Shaping an antibody against a LuxR family regulator

We start with an antibody Fv that finds no reliable pose on its target, a LuxR family transcriptional regulator from Paenibacillaceae. All structures here are computed, and every verdict on binding is a prediction from a modelled interface, with nothing measured.

The target sequence, possibly a single domain, is: MYVIDLMPLNDVEIQKMSPVIQSFSYRYQFTQRESEILTLIAIFGLTNREIAEHCVIAEKTVKNHVANVMRKLDIRSTRMLLSLLFKHIVSFNETRPATN

The starting design is: VH: EVQLQESGPSLVKPSQTLSLTCSVTGDSVTTNLWSWIRKFPGNKLEYMGYITNTGNTGYHPSLKSRISITRDTSKNQYYLQLNSVTTEDTATYYCARYLLDYWGQGTSVTVSS VL: DIVLTQSPATLSVTPGDSVSLSCRASQSVGVNLHWYQQKSHESPRLLIKYVSYRESGIPSRFSGSGSGTDFTLSINSVETEDFGMYFCQQISSSPNTFGGGTKLEIK

Computed backbone of the complex, before any changes:
């Protein structure tokens, strides 16, 4: 059973994201950049300023991406974002006895 | 447990509209994304489109002019409408959760005069 | 559209044999490739997601490998319940497409 297969912060790239994160992004139709920002927030706990520095973009651009993620999830808080991601991770890697 | 069940006519005349219902239990049309897929004679599968948890839709480009996917959140159902059908639309139609981890039983639709 | 070519079209085996089913994409799909099983008169069943992640309840004799354009579904020691159709699917680009299938049948 896999919980999450994470890379170091300096190596966060869309093509190297674990399949569970890619599946979450597919489920809610996140763009590549939105998926990266989601990971930096939910897994690494970065602030908008820290994300802006990491991604080499304006902080306002980070805020716009975060707003888009929240809208696509239909939520108003990062606590709910974490809750939805956690539920998705559990479902993605759930192990069951072999039964029909 | 998540379950999906298709319902609708098994026979539709050319030029008419095919209308199918998917009834969902064990999950909600407002918390997940939902799809329609069809399987043609000869075992060819086609992904037709989806509806999102917020009601937005996406469609296969070849169907875009005549397909509509809608939902009724109070009934926990979502629907397929395919306009102007021809015999080439004869297929088994499946509803499925967007990640395609749960499928309905499928409903066979024949388009014939 | 991304075309997925599955080979062979039909694979005749005896229970206990180990087999490999091929799916080749017309352009790279990265790891956005899934495998489904469909037995006669049943709905498709998700087997393997994202190339190599077995869905819950799928026996360990099923495994997947590959990346980019070349993908393989392996069944180690085929059992009688494994006979049926196998489809690959890509979700890398719209429209999502399926392969034409491989029929696994008893020899």
């Amino acid at each position: 059973m896999y919980v999450i297969d994470l890379m170091p912060l300096n190596d966060v790239e869309i093509q190297k994201m674990s399949p569970v994160i890619q599946s979450f992004s597919y489920r809610y139709q996140f763009t590549q950049r939105e998926s990266e920002i989601l990971t930096l927030i939910a897994i690494f706990g970065l602030t908008n300023r820290e994300i802006a520095e990491h991604c080499v973009i304006a902080e306002k651009t980070v805020k716009n991406h975060v707003a888009n993620v929240m809208r696509k999830l239909d939520i108003r808080s990062t606590r709910m974002l974490l809750s939805l991601l956690f539920k998705h991770i559990v479902s993605f890697n759930e192990t069951r006895p072999a039964t029909n | 447990e998540v379950q999906l069940q298709e319902s609708g006519p098994s026979l539709v005349k050319p030029s008419q509209t095919l209308s199918l219902t998917c009834s969902v239990t064990g999950d909600s049309v407002t918390t997940n994304l939902w799809s329609w897929i069809r399987k043609f004679p000869g075992n060819k599968l086609e992904y037709m489109g989806y509806i999102t948890n917020t009601g937005n839709t996406g469609y296969h480009p070849s169907l875009k002019s005549r397909i509509s996917i809608t939902r009724d959140t109070s009934k926990n159902q979502y629907y397929l409408q395919l306009n102007s059908v021809t015999t080439e639309d004869t297929a088994t139609y499946y509803c499925a959760r967007y990640l395609l981890d749960y499928w309905g039983q499928g409903t066979s639709v024949t388009v014939s005069s | 559209d991304i075309v997925l070519t599955q080979s062979p079209a039909t694979l005749s085996v005896t229970p206990g044999d180990s087999v490999s089913l091929s799916c080749r994409a017309s352009q790279s799909v990265g790891v956005n490739l899934h495998w489904y099983q469909q037995k006669s008169h049943e709905s498709p069943r998700l087997l393997i997601k994202y190339v190599s992640y077995r869905e819950s309840g799928i026996p360990s004799r099923f495994s997947g490998s590959g990346s980019g354009t070349d993908f393989t579904l392996s069944i180690n020691s085929v059992e009688t319940e494994d006979f049926g159709m196998y489809f690959c699917q890509q979700i890398s680009s719209s429209p999502n497409t399926f392969g034409g299938g491989t029929k696994l049948e008893i020899k």

Numbering runs sequentially along each chain. Antibody residues are labelled heavy or light; unlabelled residues belong to the target. Each candidate is built on, and compared with, the best so far, which we call the working design.

We first try heavy p.Asn56Arg/p.Leu99Phe, in CDR-H2 and CDR-H3, where the unsettled pose leaves the original contacts unknown. The pair is predicted to strengthen binding greatly and becomes the working design. Heavy Phe99 lies against Ser23, Tyr26, Arg27 and His88, while heavy Arg56 has no steady partner. The ring may anchor this helical surface, though the mutations' contributions cannot be separated.

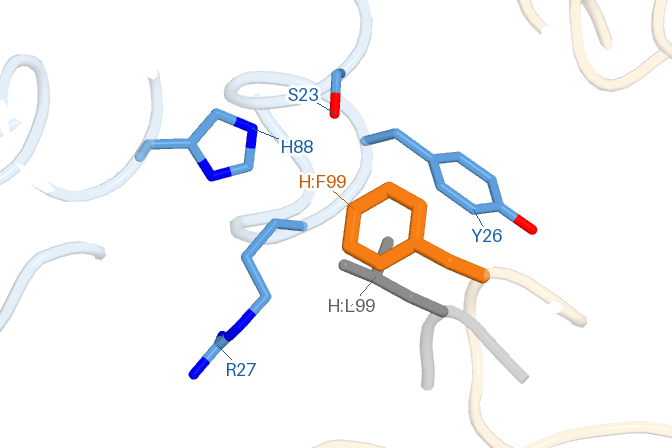
Heavy p.Leu99Phe beside Ser23, Tyr26, Arg27 and His88, with the old side chain gray, the new one orange and target residues blue. Dashes in these pictures mark polar contacts in a single prediction; the text goes by what most predictions agree on, which may be fewer bonds.

Next comes heavy p.Leu33Ile with light p.Tyr50Ser. The leucine, in CDR-H1, rests on Arg27; the tyrosine, in CDR-L2, covers Pro19, Gln22, Ser23 and Phe92. The modelled interface deteriorates sharply, and no dependable pose remains. Serine probably cannot replace so broad an aromatic surface, although the reshaped heavy side chain may contribute.

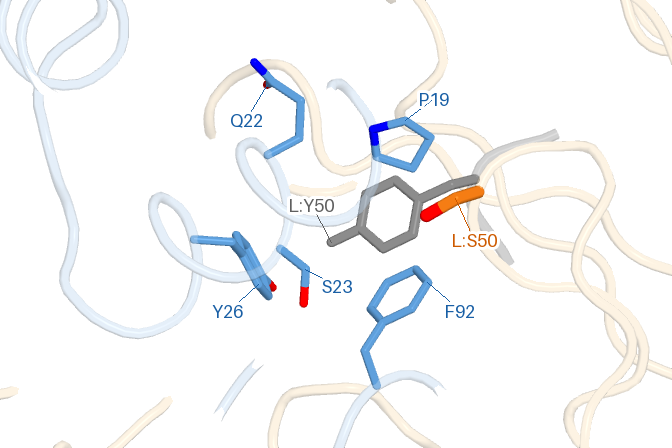
Light p.Tyr50Ser overlaid on the working design's pose, with Pro19, Gln22, Ser23, Tyr26 and Phe92.

Now consider heavy p.Asp101Glu with light p.Asn32Lys. The CDR-H3 aspartate has a backbone-mediated hydrogen bond with Arg96, and the CDR-L1 asparagine hydrogen-bonds to Gln22. This candidate is expected to reduce affinity greatly, and its placement becomes uncertain. Both side chains lengthen, and lysine adds a charge beside a neutral partner, so either could disturb the fit.

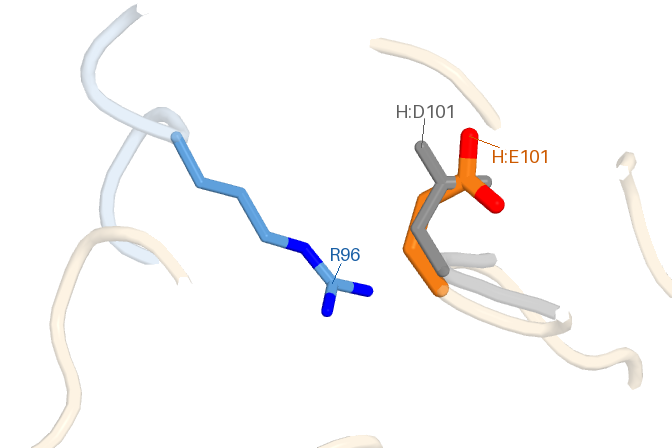
Heavy p.Asp101Glu superimposed on the working design's pose, near Arg96.

Heavy p.Tyr102Phe and light p.Ile91Leu alter a CDR-H3 tyrosine lying against Arg96 and a CDR-L3 isoleucine lying against Tyr26. Together they are predicted to be strongly deleterious, leaving the pose unresolved. Even a missing hydroxyl or a relocated branch may matter here, but we cannot tell which.

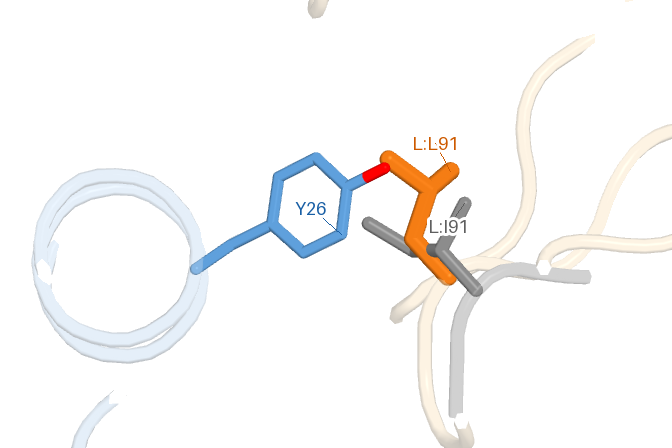
Light p.Ile91Leu placed on the working design's pose, beside Tyr26.

We then pair heavy p.Asn53His with light p.Asn96Pro. The CDR-H2 asparagine only grazes Arg27, whereas the CDR-L3 one hydrogen-bonds to Tyr26. Binding is predicted to weaken severely, with no settled arrangement. Proline cannot supply that side-chain bond and constrains the loop, making it the likelier cause.

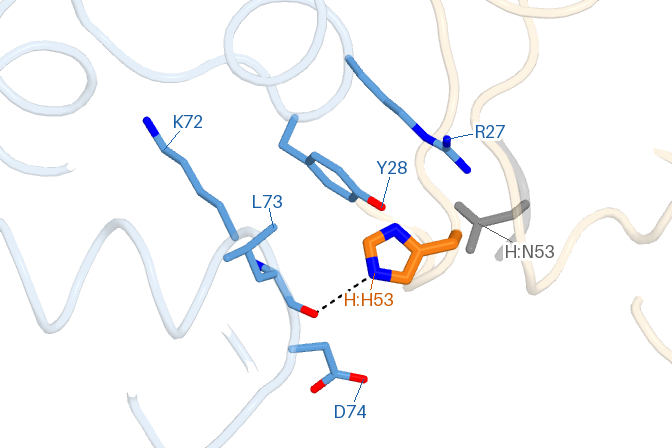
Heavy p.Asn53His with Arg27, Tyr28, Lys72, Leu73 and Asp74.

In heavy p.Thr31Arg/p.Tyr102His, we replace a CDR-H1 threonine that brushes Arg27 and the tyrosine against Arg96. The change is predicted to be neutral, so we keep the working design. Neither newcomer holds a steady contact, and the pose shifts. Heavy Asp101 loses its bond to Arg96, and light Lys49 trades a bond to the Phe92 backbone for packing against Thr95. The Arg96 contacts therefore look dispensable.

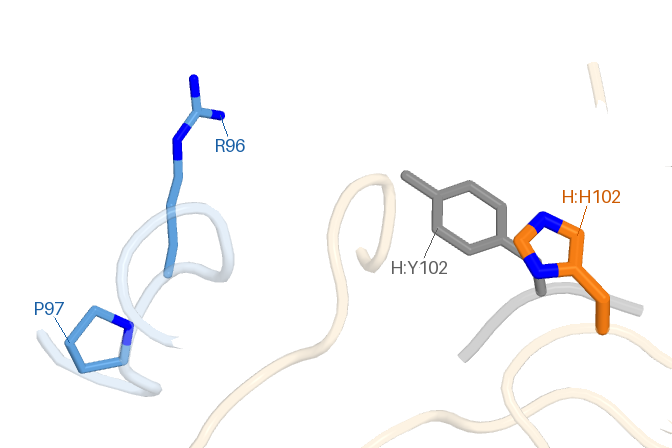
Heavy p.Tyr102His beside Arg96 and Pro97.

Another candidate combines heavy p.Phe99His with light p.Tyr53Ile. The phenylalanine sits among Ser23, Tyr26, Arg27 and His88, and the CDR-L2 tyrosine contacts Pro19 and Phe92. These mutations are predicted to impair binding substantially, and the model cannot place the antibody reliably. A more polar ring at one site and no ring at the other may both erode hydrophobic packing.

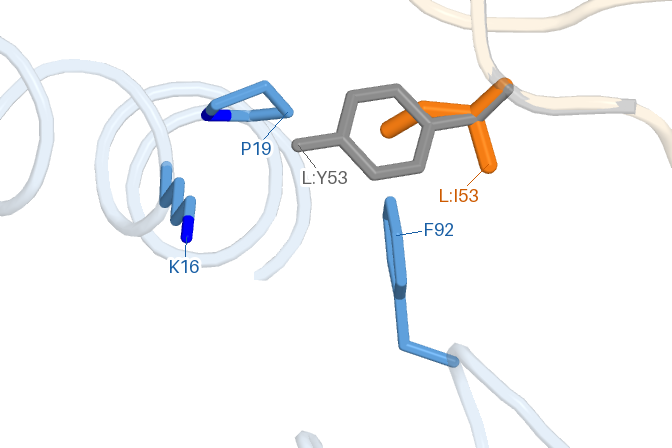
Light p.Tyr53Ile overlaid on the working design's pose, with Lys16, Pro19 and Phe92.

Light p.Val31Ile/p.Asn96His changes a CDR-L1 valine that skims Ser18, Pro19 and Gln22, along with the asparagine bonded to Tyr26. We see a large predicted weakening of binding and no trustworthy pose. Histidine can form hydrogen bonds, but its ring may not fit the asparagine's place; the larger isoleucine could also interfere.

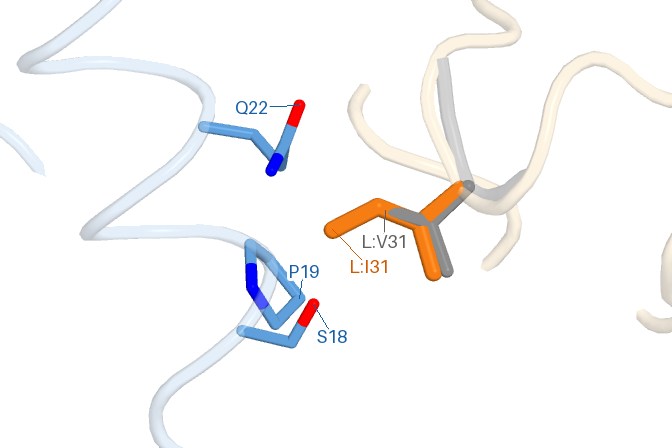
Light p.Val31Ile superimposed on the working design's pose, near Ser18, Pro19 and Gln22.

With heavy p.Leu33Phe and light p.Tyr53Gly, we revisit the leucine on Arg27 and the tyrosine on Pro19 and Phe92. Affinity is expected to fall steeply, and the pose dissolves. Glycine removes the tyrosine's packing surface altogether, while phenylalanine may crowd the Arg27 site.

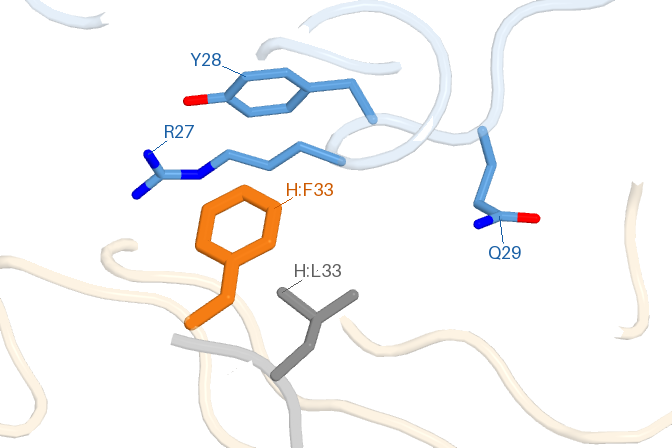
Heavy p.Leu33Phe with Arg27, Tyr28 and Gln29.

Heavy p.Thr52Ser and light p.Ile91Val each trim one carbon, from a CDR-H2 threonine at the fringe of Gln29 and the isoleucine against Tyr26. The modelled interface deteriorates drastically, with no clear placement. Both leucine and valine at light position 91 now accompany a lost pose, suggesting that Tyr26 favors isoleucine's shape, though neither is tested alone.

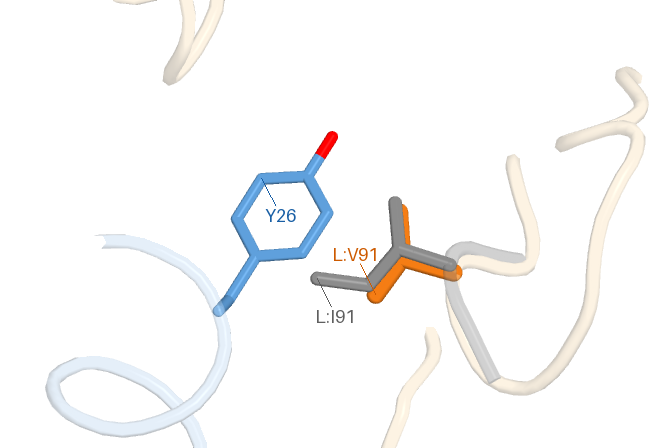
Light p.Ile91Val placed on the working design's pose, next to Tyr26.

Heavy p.Asn53His returns alongside light p.Tyr50Trp, replacing the asparagine near Arg27 and the tyrosine spanning Pro19, Gln22, Ser23 and Phe92. This combination is predicted to impair binding. Both new residues keep their predecessors' partners, but the pose moves. Hydrogen bonds to Arg27 and Gln29 appear, while light Asn32 loses its bond to Gln22 and the heavy chain's Arg96 contacts go. The bulkier tryptophan may nudge the antibody aside. Since a pose survives with heavy His53, proline looks more responsible for the earlier collapse.

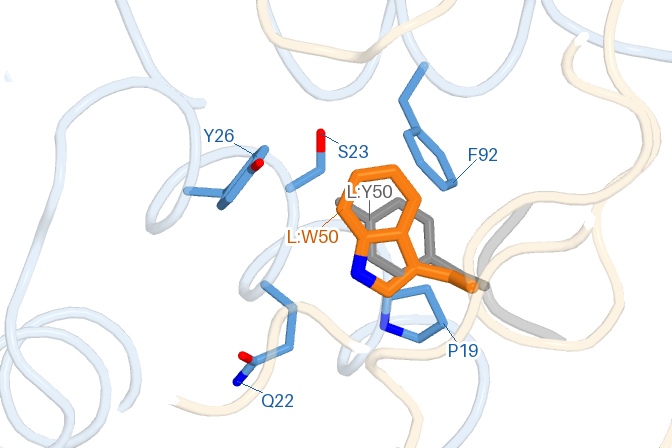
Light p.Tyr50Trp with Pro19, Gln22, Ser23, Tyr26 and Phe92.

Now take heavy p.Phe99Leu/p.Asp101Glu, changing the ring that meets Ser23, Tyr26, Arg27 and His88 and the aspartate bonded to Arg96. The pair is predicted to improve binding greatly and becomes the working design. Heavy Leu99 contacts only Tyr26, and heavy Glu101 has no steady partner. In the shifted pose, heavy Asn32 bonds to Arg27, heavy Tyr50 bonds to Gln29, and heavy Leu33 reaches Tyr26, although heavy Tyr98 loses its bond to the Tyr26 backbone.

The benefit probably comes from this reseating. Leucine alone cannot explain it, since the unsettled starting design has it too. Glutamate is evidently tolerated here, which casts suspicion on light Lys32 in its earlier pairing.

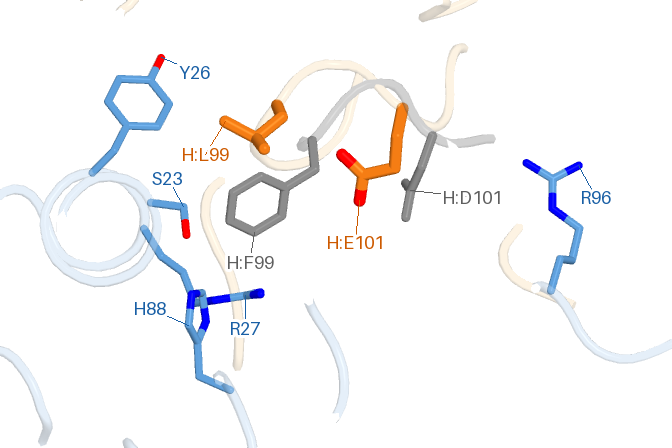
Heavy p.Phe99Leu/p.Asp101Glu with Ser23, Tyr26, Arg27, His88 and Arg96.

On this background we try heavy p.Asn53His/p.Arg56Asn. The asparagine now contacts Tyr28 and bonds to the Lys72 backbone. The arginine bonds to the Tyr28 backbone and lies along Lys72, despite their like charges. The mutations are expected to reduce affinity. Heavy His53 preserves its site's contacts and adds Leu73, but heavy Asn56 holds nothing steadily; heavy Leu33 also leaves Arg27, and heavy Thr52 leaves Gln29. Arginine's reach seems useful in this pose, although the histidine may share responsibility.

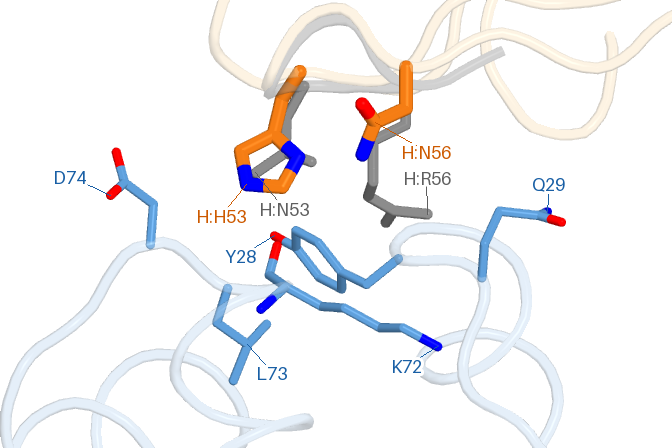
Heavy p.Asn53His/p.Arg56Asn with Tyr28, Gln29, Lys72, Leu73 and Asp74.

We turn to heavy p.Thr52Phe with light p.Asn96Asp, where the threonine rests against Gln29 and the asparagine bonds to Tyr26. The prediction is strongly deleterious. The aspartate keeps that bond, and the phenylalanine touches Tyr28, Gln29 and Lys72. Yet the pose shifts, separating heavy Leu33 from Arg27, heavy Asn53 from Tyr28, and heavy Thr54 from Asp74. The ring may wedge its neighbors away, and the added negative charge may carry its own cost.

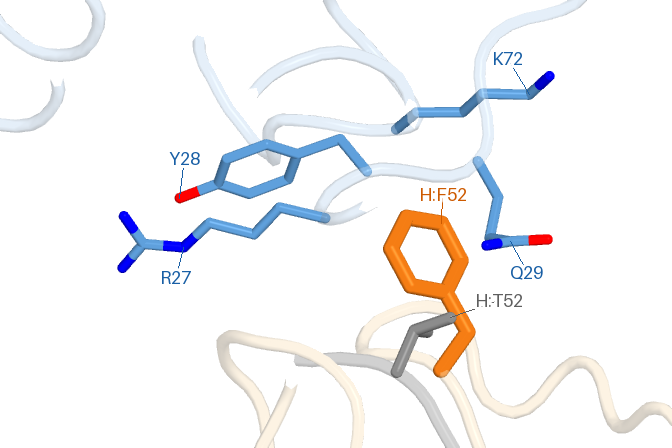
Heavy p.Thr52Phe among Arg27, Tyr28, Gln29 and Lys72.

Light p.Gly30Asn/p.Val31Asn changes a CDR-L1 glycine with no steady partner and the valine grazing Gln22. Predicted binding is essentially unchanged, and the working design stays. Light Asn30 brushes Gln15 and light Asn31 bonds to Gln22. Heavy Tyr98 gains a bond to Ser23, while light Tyr50 loses Phe92, so the polar gains may simply offset lost packing.

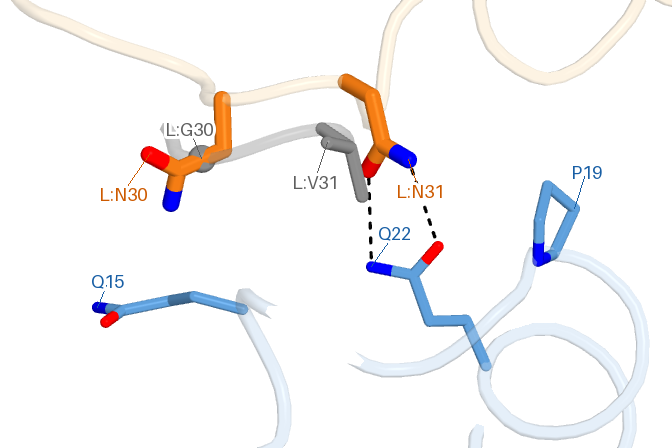
Light p.Gly30Asn/p.Val31Asn with Gln15, Pro19 and Gln22.

The best design overall is thus the one produced by heavy p.Phe99Leu/p.Asp101Glu. It differs from the start only by heavy p.Asn56Arg/p.Asp101Glu, yet has a confidently modelled interface and is predicted to bind far more strongly.

Its sequence is: VH: EVQLQESGPSLVKPSQTLSLTCSVTGDSVTTNLWSWIRKFPGNKLEYMGYITNTGRTGYHPSLKSRISITRDTSKNQYYLQLNSVTTEDTATYYCARYLLEYWGQGTSVTVSS VL: DIVLTQSPATLSVTPGDSVSLSCRASQSVGVNLHWYQQKSHESPRLLIKYVSYRESGIPSRFSGSGSGTDFTLSINSVETEDFGMYFCQQISSSPNTFGGGTKLEIK

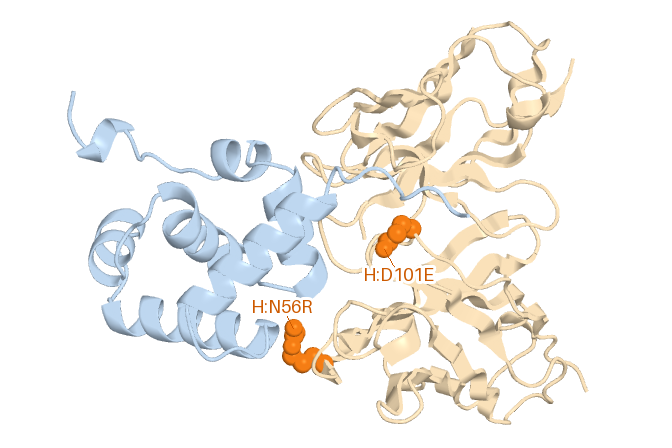
The whole final complex, with the target pale blue, the antibody pale orange and side chains that differ from the start as orange spheres.

What does this target want? The predictions favor close packing around Tyr26 and Arg27, supplied by heavy Leu33, Tyr98 and Leu99 and light Ile91, with neutral hydrogen bonds from light Asn96 to Tyr26 and heavy Asn32 to Arg27. They favor aromatic cover for Pro19 and Phe92, from light Tyr50 and Tyr53. Around Tyr28, Gln29 and Lys72, they favor compact polar residues at heavy positions 52 and 53, a hydrogen-bonding heavy Tyr50, and the long heavy Arg56. Heavy Glu101 belongs to the preferred combination without a steady contact of its own, and light positions 30 and 31 appear more permissive.

Because mutations come in pairs, the cautions are inferences. The predictions argue against stripping or enlarging the light-chain rings, reshaping light Ile91, replacing light Asn96, putting lysine at light position 32, or adding bulk at heavy positions 33 and 52. Above all, they favor side chains that let the whole antibody sit well, even when those side chains touch less of the target themselves.